A binder for this site has to cover a largely nonpolar helical surface while accommodating the charged side chains beside it. Valines, a leucine, a proline and a tryptophan offer surface to bury, but a nearby glutamate and arginine need either polar partners or water. The target is a HEAT repeat domain-containing protein from Rhodobacterales, and the binder is a 94-residue miniprotein. All structures and outcomes here are computed from predicted interfaces, not measured.

Target sequence: MQTHCPNCFDTIEADAMTCPACGCAVLFWGRALSETERLIHSLGHPDRAQRLKAVYALADLPQSEAALPLADLCFAAPGDVWQAVEVIRTLAAMPAVERVEVALARLALEHPAGPVQTLAAHALDAKFGGGDGW

Starting binder: DRERLRRKLEPLERLVLEFMEWMLENDSFDLDDPKEMAEELIRYLGEAMGIDTDDEEFLDFKREFVEALYEAVDGADDREERAEAIREFIAERR

Backbone model:
């Protein structure tokens, strides 16, 4: 039975005590990390469903330290616009602080897919706009 | 407030159509379940745009859009026919 290393995501036996690729102690990995830090780490998971699960969980833990890693996920897979929609929805749920504004602005200005840019711009305006839109 | 929500629903509909068109052009549209995909897309876009997705006017818009999409694809027998029906649907609602 096989699974993924929690640290490097390489394929390992499900009962492995140590990852043969990165050397982490599998059972003890992440015990010093916050839940937010573990979720941010999971944004690098090779399985798309696991990445999206982390995005959903970050929306329930609205800590802005995930904002820039979430934007980076969108740029790493620019053709995955569904993932980008989930990320922008998660960013919209976070506190209205500078790093969230930067994340949305980067997506609005730089994302290769036009509809993602448009959505990020709407989210940016809804969250950080000071008055009536232009 | 009803007027403000209606003003948000117009750009929301345009954006839904833009996403659907992009997904078709990039082979990422779920042609096997377009009704469910459209329903989730509308909800997530509305949330990202700061729309109250429990509001009755939003729910009425979502239902009407999804029902119209379902009717547009109802006669399509395969994925290519569904894709063409959806392209026509997008063009008509634009």
């Amino acid at each position: 039975m096989q699974t993924h290393c929690p640290n490097c995501f390489d394929t390992i036996e499900a009962d492995a005590m140590t990852c043969p690729a990165c050397g982490c102690a599998v059972l003890f990995w992440g015990r010093a990390l916050s839940e937010t830090e573990r979720l941010i780490h999971s944004l690098g998971h090779p399985d798309r469903a696991q990445r999206l699960k982390a995005v959903y969980a970050l929306a329930d833990l609205p800590q802005s330290e995930a904002a820039l890693p979430l934007a980076d996920l969108c740029f790493a897979a620019p053709g995955d616009v569904w993932q980008a929609v989930e990320v922008i929805r998660t960013l919209a749920a976070m506190p209205a602080v500078e790093r969230v504004e930067v994340a949305l602005a980067r997506l609005a200005l730089e994302h290769p897919a036009g509809p993602v840019q448009t959505l990020a711009a709407h989210a940016l305006d809804a969250k950080f706009g000071g008055g009536d839109g232009w | 407030d009803r007027e403000r929500l209606r003003r948000k629903l117009e750009p929301l509909e345009r954006l839904v159509l833009e996403f659907m068109e992009w997904m078709l052009e990039n082979d990422s549209f779920d042609l096997d379940d377009p009704k469910e995909m459209a329903e989730e897309l509308i909800r997530y876009l509305g949330e990202a745009m700061g729309i109250d997705t429990d509001d009755e006017e939003f729910l009425d818009f979502k239902r009407e859009f999804v029902e119209a999409l379902y009717e547009a694809v109802d006669g399509a027998d395969d994925r290519e026919e569904r894709a063409e029906a959806i392209r026509e649907f997008i063009a008509e609602r634009r």

At the start, the binder's first helix lays Leu15, Phe19, Trp22 and Met23 across a patch that includes the target's Val81, Val85, Pro115 and Leu119. Its second helix runs from the target's Trp82 past Glu86 and Arg89 to His122. Every mutation is in the binder, and each mutant is compared with the parent sequence, meaning the best design up to that point.

The mutant with isoleucine in place of Tyr44 and tryptophan in place of Ala48 looks like a large step backward in the prediction. On the second helix, Ile44 keeps only the target's Trp82, giving up Val85, Arg89 and the hydrogen bond to Glu86. Trp48 reaches the target's Ala123, but the binder's Leu15 and Phe19 both lose the target's Leu119. A bulky ring in an alanine's space may pry the first helix away, though either mutation could be responsible.

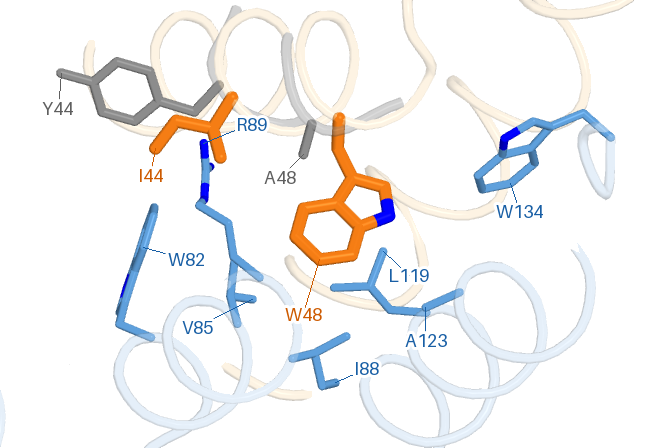
Tryptophan in place of Ala48 and isoleucine in place of Tyr44 near the target's Trp82, Arg89 and Leu119, with the old binder laid onto the new pose, old side chains gray, new ones orange and target residues blue. Here and below, any dashes link polar atoms that lie close in one sampled model; some don't hold up in repeat predictions, and the text doesn't count them.

With glutamine in place of Glu40 and isoleucine in place of Leu45, the mutant is predicted to bind tighter, and it becomes the parent sequence. Gln40 still rests on the target's Trp82, while Ile45 keeps its Leu119 and leaves Val85. The binder's Tyr44 also loses its hydrogen bond, so the contacts do not explain the gain. A neutral amide may simply be easier to hold against an indole ring than a carboxylate.

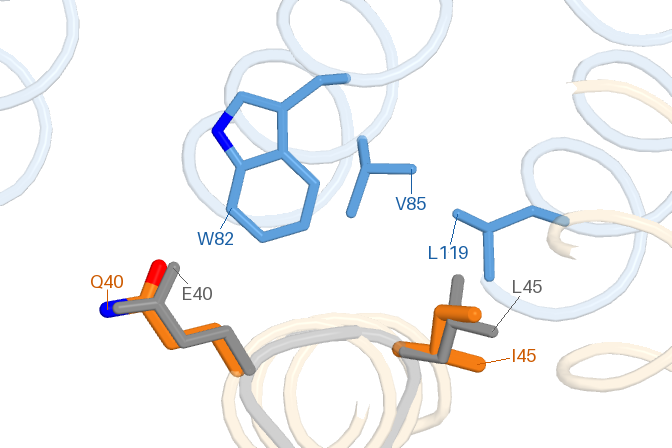
Isoleucine in place of Leu45 and glutamine in place of Glu40, with the target's Trp82, Val85 and Leu119.

Assuming the binder acquires glutamate in place of Pro11 and arginine in place of Met23, the complex is expected to be less stable. Glu11 hydrogen-bonds to the target's His122, which proline only grazed, and Arg23 keeps the target's Val81 and Trp82. Between them on the first helix, Leu15 loses the target's Pro115 and Leu119. That lost packing, or a charge against nonpolar surface, may outweigh the new bond.

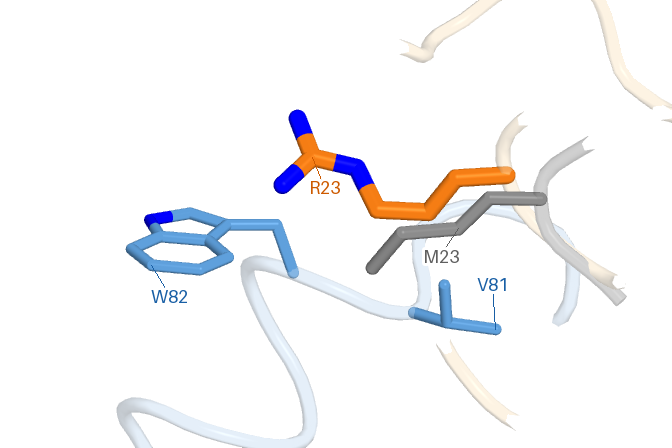
Arginine in place of Met23, with the target's Val81 and Trp82.

The mutant with leucine in place of Phe19 and phenylalanine in place of Leu41 is predicted to lose affinity. Leu19, in the middle of the nonpolar patch, no longer reaches the target's Val116 and Leu119, while Phe41 adds the target's Val85 to its contact with Trp82. Moving the ring to the second helix apparently leaves the patch less well covered.

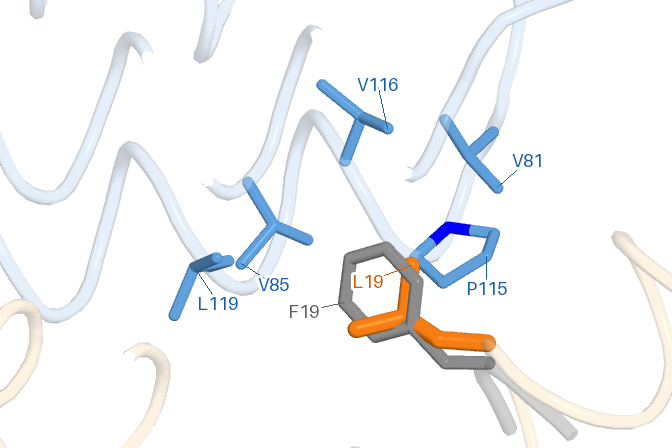
Leucine in place of Phe19, with the target's Val81, Val85, Pro115, Val116 and Leu119.

Once the sequence has tyrosine in place of Arg7 and glutamine in place of Tyr44, predicted affinity is about unchanged. Neither residue at position 7 makes steady contact. Gln44 gives up packing on the target's Tyr56, Trp82 and Val85 but hydrogen-bonds to its Glu86 and Arg89. An amide can both donate and accept, which suits this charged pair and may offset the lost ring.

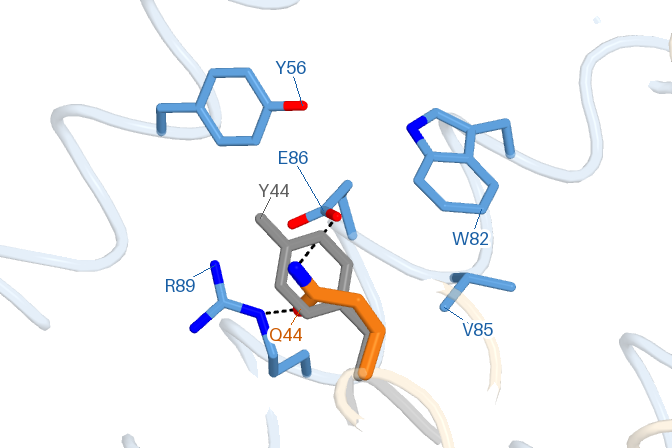
Glutamine in place of Tyr44, with the target's Tyr56, Trp82, Val85, Glu86 and Arg89.

The binder bearing tyrosine in place of Met23 and methionine in place of Ile45 engages the target less tightly in the model. Tyr23 keeps the target's Val81 and Trp82 and adds a hydrogen bond to the Trp82 backbone, while Met45 stays on the target's Leu119. No contact is lost, so the cause is unclear.

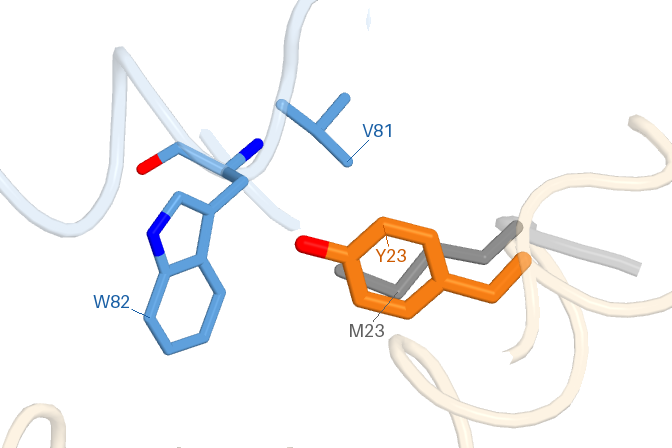
Tyrosine in place of Met23, with the target's Val81 and Trp82.

The mutant with aspartate in place of Glu18 and glutamate in place of Trp22 looks like a predicted improvement, and it takes over as the parent sequence. Asp18 settles on the target's Pro115, which glutamate hardly reached. Glu22 keeps the target's Val81 but drops Ala113 and Pro115, and the binder's Asn26 gains a hydrogen bond to the target's Gly79 backbone. Smaller side chains may let the first helix sit closer to that loop, although the mutations cannot be credited separately.

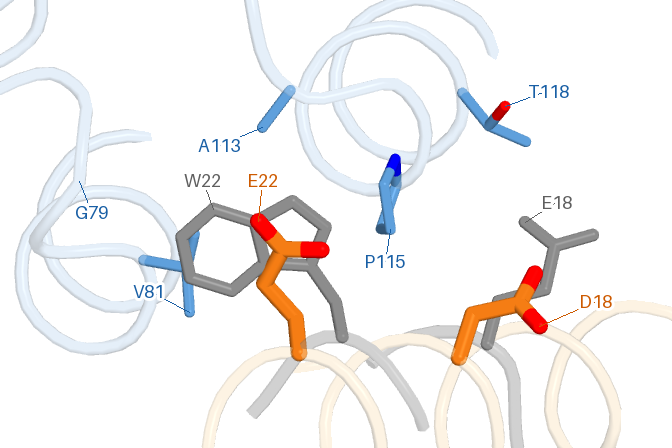
Glutamate in place of Trp22 and aspartate in place of Glu18, with the target's Gly79, Val81, Ala113, Pro115 and Thr118.

With leucine in place of Phe19 and leucine in place of Gln40, mutant and parent sequence are predicted to bind about equally. This time Leu19 keeps the target's Val116 and Leu119 and loses Val81. Leu40 stays on the target's Trp82, and the binder's Asn26 loses its hydrogen bond. Leucine can apparently serve at 19, so the earlier loss may reflect Phe41 or the different background.

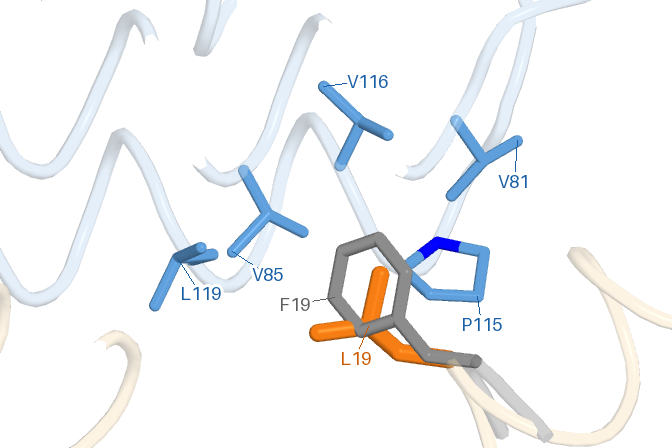
Leucine in place of Phe19, with the target's Val81, Val85, Pro115, Val116 and Leu119.

Assuming the binder acquires serine in place of Tyr44 and leucine in place of Ala76, the modelled complex is more stable, and this mutant becomes the parent sequence. Ser44 sheds the ring's packing and hydrogen-bonds to the target's Glu86, while the binder's Ala48 regains the target's Arg89. A small hydroxyl may satisfy the glutamate without crowding it. Position 76, in a loop, makes no steady contact before or after, but an indirect effect remains possible.

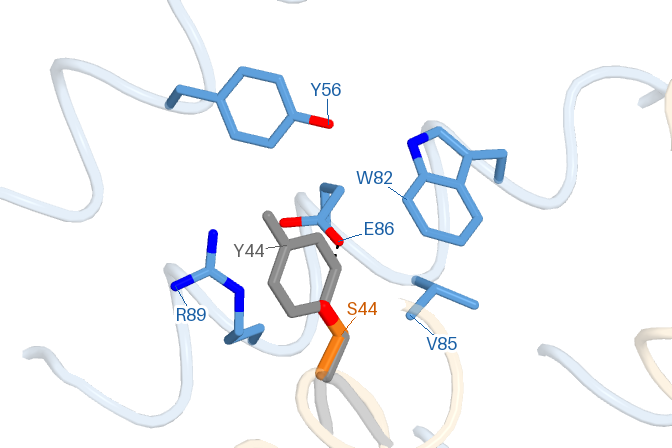
Serine in place of Tyr44, with the target's Tyr56, Trp82, Val85, Glu86 and Arg89.

The mutant with tyrosine in place of Phe19 and glycine in place of Ala48 is expected to lose affinity. Tyr19 keeps phenylalanine's contacts and hydrogen-bonds to the target's Val81 backbone. Alanine sat against the target's Ile88, Arg89 and Leu119, whereas Gly48 only skims the surface. Losing the methyl group probably leaves a gap and loosens the helix, and burying a hydroxyl at 19 may also carry a cost.

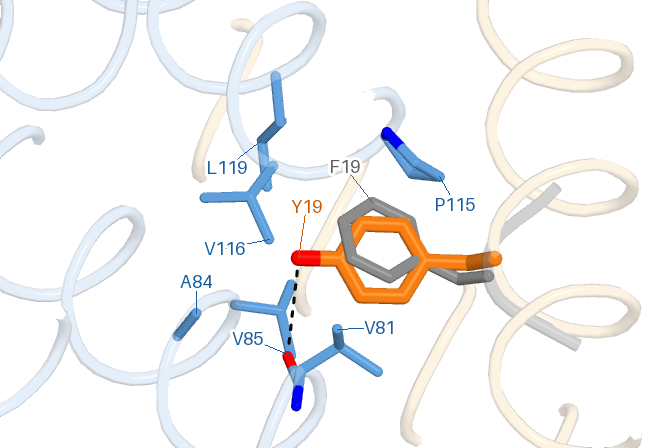
Tyrosine in place of Phe19, with the target's Val81, Ala84, Val85, Pro115, Val116 and Leu119.

Once the sequence has isoleucine in place of Leu15 and arginine in place of Gln40, computed affinity stays about level. Ile15 holds the target's Thr118 and Leu119 and exchanges Pro115 for His122. Arg40 remains on the target's Trp82 and hydrogen-bonds to its Tyr56, with no evident net benefit.

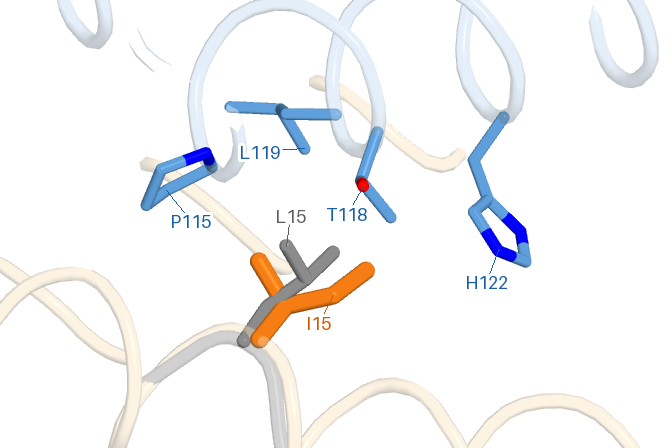
Isoleucine in place of Leu15, with the target's Pro115, Thr118, Leu119 and His122.

The binder bearing histidine in place of Leu15 and valine in place of Glu22 is predicted to hold about as tightly as the parent sequence. His15 trades the target's Pro115 for a hydrogen bond to its His122, and Val22 picks up Pro115 alongside Val81. The binder's Arg4 loses its salt bridge to the target's Asp132. These changes may roughly cancel.

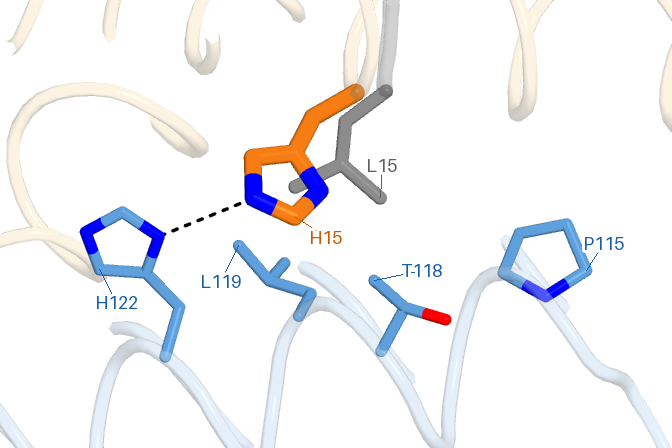
Histidine in place of Leu15, with the target's Pro115, Thr118, Leu119 and His122.

The mutant with arginine in place of Gln40 and tyrosine in place of Glu47 looks like a wash in the model. Arg40 again lies on the target's Trp82. Tyr47 gives up the salt bridge to the target's Arg89 but packs along that residue and onto Ala92 and Ala93, so added surface may compensate for the charge pair.

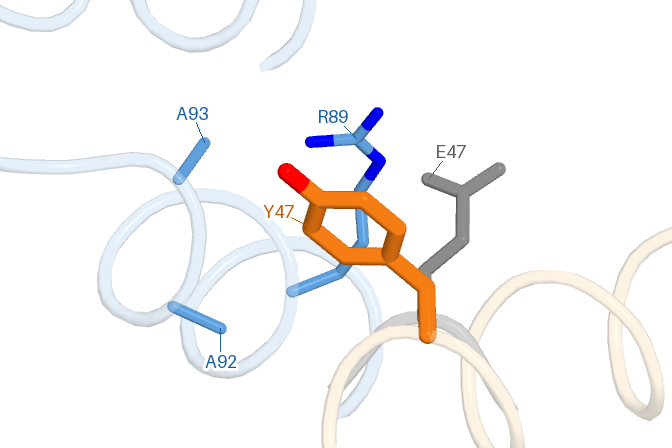
Tyrosine in place of Glu47, with the target's Arg89, Ala92 and Ala93.

With isoleucine in place of Leu15 and leucine in place of Met23, predicted binding matches that of the parent sequence. Ile15 again shifts from the target's Pro115 to His122, and Leu23 keeps the target's Val81 and Trp82. Both mutations preserve size and nonpolar character, which probably explains the tolerance.

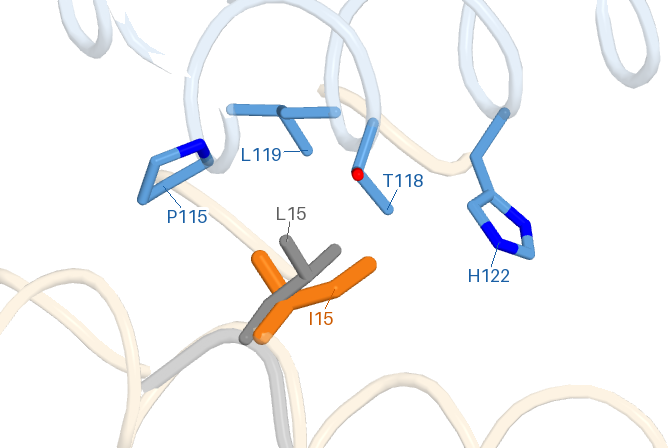
Isoleucine in place of Leu15, with the target's Pro115, Thr118, Leu119 and His122.

Assuming the binder acquires tyrosine in place of Arg4 and valine in place of Ile45, the complex is expected to be about as stable as before. Tyr4 abandons the salt bridge to the target's Asp132, and the shorter Val45 only brushes the target's Val85 and Leu119. Neither original contact appears essential.

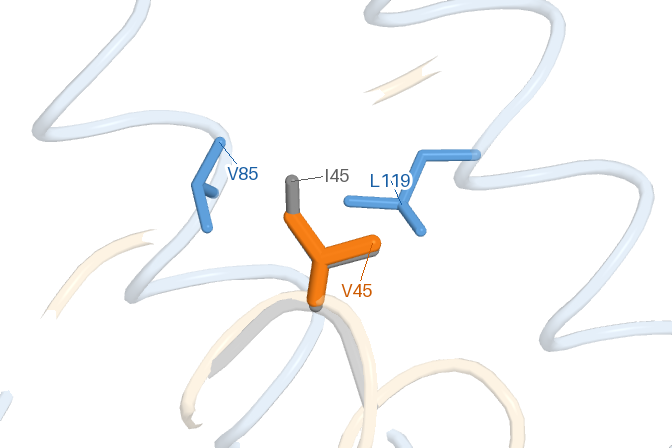
Valine in place of Ile45, with the target's Val85 and Leu119.

The mutant with tyrosine in place of Phe19 and aspartate in place of Leu41 is predicted to lose a great deal of affinity. Tyr19 keeps the ring's packing, this time without a hydrogen bond. Asp41 stays against the target's Trp82 but loses Val85. Burying a carboxylate there is a likely cost, though Tyr19 is present in both this loss and an earlier one and may contribute.

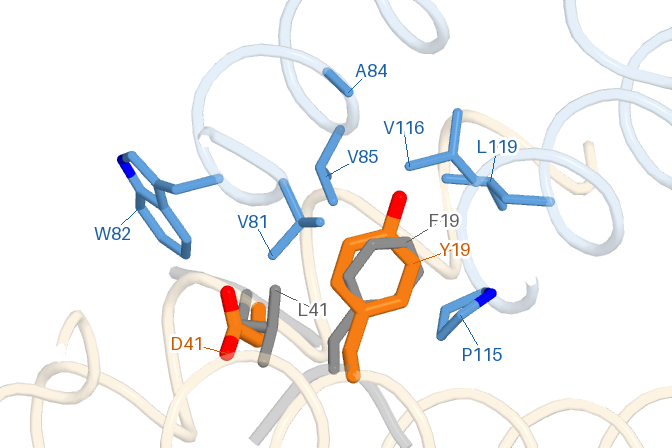
Tyrosine in place of Phe19 and aspartate in place of Leu41, with target residues including Val81, Trp82, Val85 and Leu119.

Once the sequence has histidine in place of Arg4 and tyrosine in place of Glu22, modelled affinity is essentially unchanged. His4 does not hold the target's Asp132. Tyr22 adds the target's Ala113 to Val81, while the binder's Asn26 loses its bond to the target's Gly79. Bulk at 22 may compete with that bond, but a ring is tolerated here.

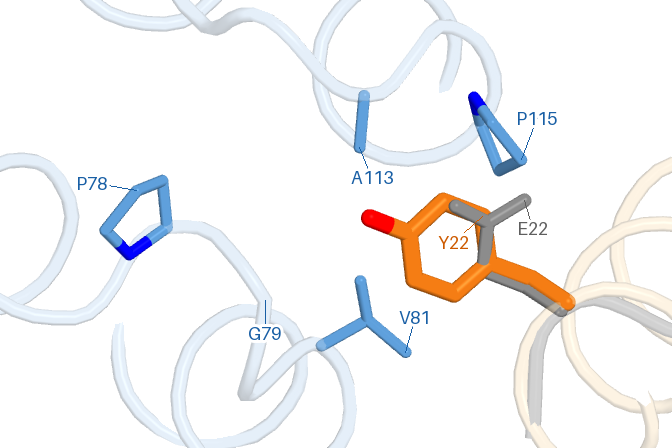
Tyrosine in place of Glu22, with the target's Pro78, Gly79, Val81, Ala113 and Pro115.

The binder bearing isoleucine in place of Leu15 and tryptophan in place of Gly50 engages the target about as tightly in the prediction. Ile15 repeats its shift toward the target's His122. From the loop after the second helix, Trp50 packs on the target's Ala126 and Lys127 and hydrogen-bonds to its Ala92 backbone. Arg4 of the binder loses its salt bridge, and the extra reach brings no net gain.

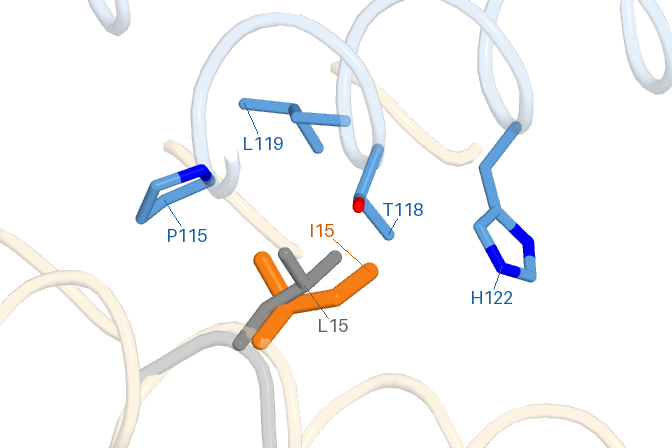
Isoleucine in place of Leu15, with the target's Pro115, Thr118, Leu119 and His122.

The mutant with methionine in place of Phe19 and lysine in place of Glu47 looks like a wash by computation. Flexible, nonpolar Met19 reaches all of phenylalanine's partners. Lys47 still lies along the target's Arg89 without the salt bridge, and the binder's Ser44 gains a hydrogen bond to that arginine, perhaps softening the loss.

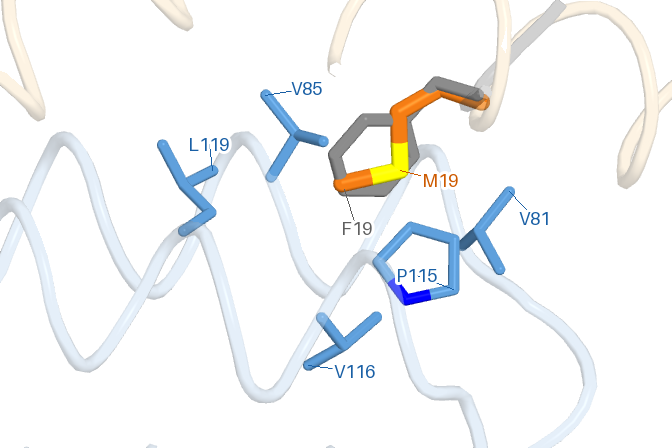
Methionine in place of Phe19, with the target's Val81, Val85, Pro115, Val116 and Leu119.

The best design overall is the one that introduced Ser44 and Leu76, and it also carries Asp18, Glu22, Gln40 and Ile45. It is predicted to bind far better than the starting binder, with a confidently modelled interface.

Final binder: DRERLRRKLEPLERLVLDFMEEMLENDSFDLDDPKEMAEQLIRSIGEAMGIDTDDEEFLDFKREFVEALYEAVDGLDDREERAEAIREFIAERR

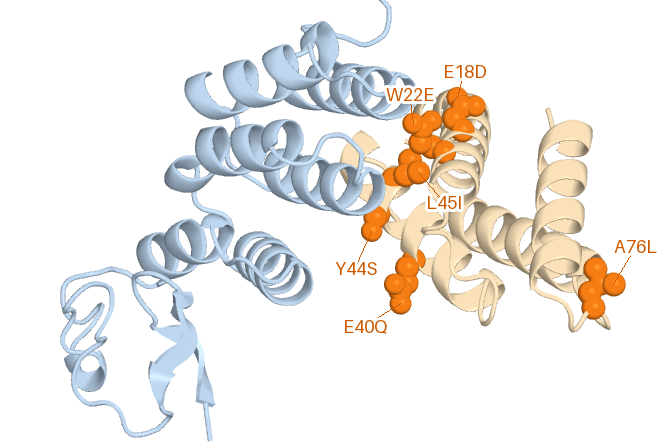
The whole final complex, with the target pale blue, the binder pale orange and the side chains that differ from the start as orange spheres.

The predictions favor nonpolar cover over the target's Val81, Trp82, Val85, Pro115 and Leu119, supplied chiefly by binder positions 15, 19, 23, 41, 45 and 48. Phenylalanine, methionine or, in one background, leucine serves at 19. Methionine or leucine suits 23, leucine suits 41, isoleucine or valine suits 45, and alanine suits 48. Position 15 takes leucine or isoleucine, or a histidine that pairs with the target's His122.

At the polar edge, the predictions favor serine at binder position 44 facing the target's Glu86, and Asp18 with Glu22 near its Pro115 and Val81. Positions 22, 40 and 47 accept varied side chains, and the salt bridges from 4 and 47 appear dispensable. Because every mutation came paired, the cautions are inferences: avoid aspartate or phenylalanine at 41, tryptophan or glycine at 48, tyrosine at 19, and arginine or tyrosine at 23. An added hydrogen bond does not reliably raise predicted affinity, so keeping the nonpolar patch covered comes first.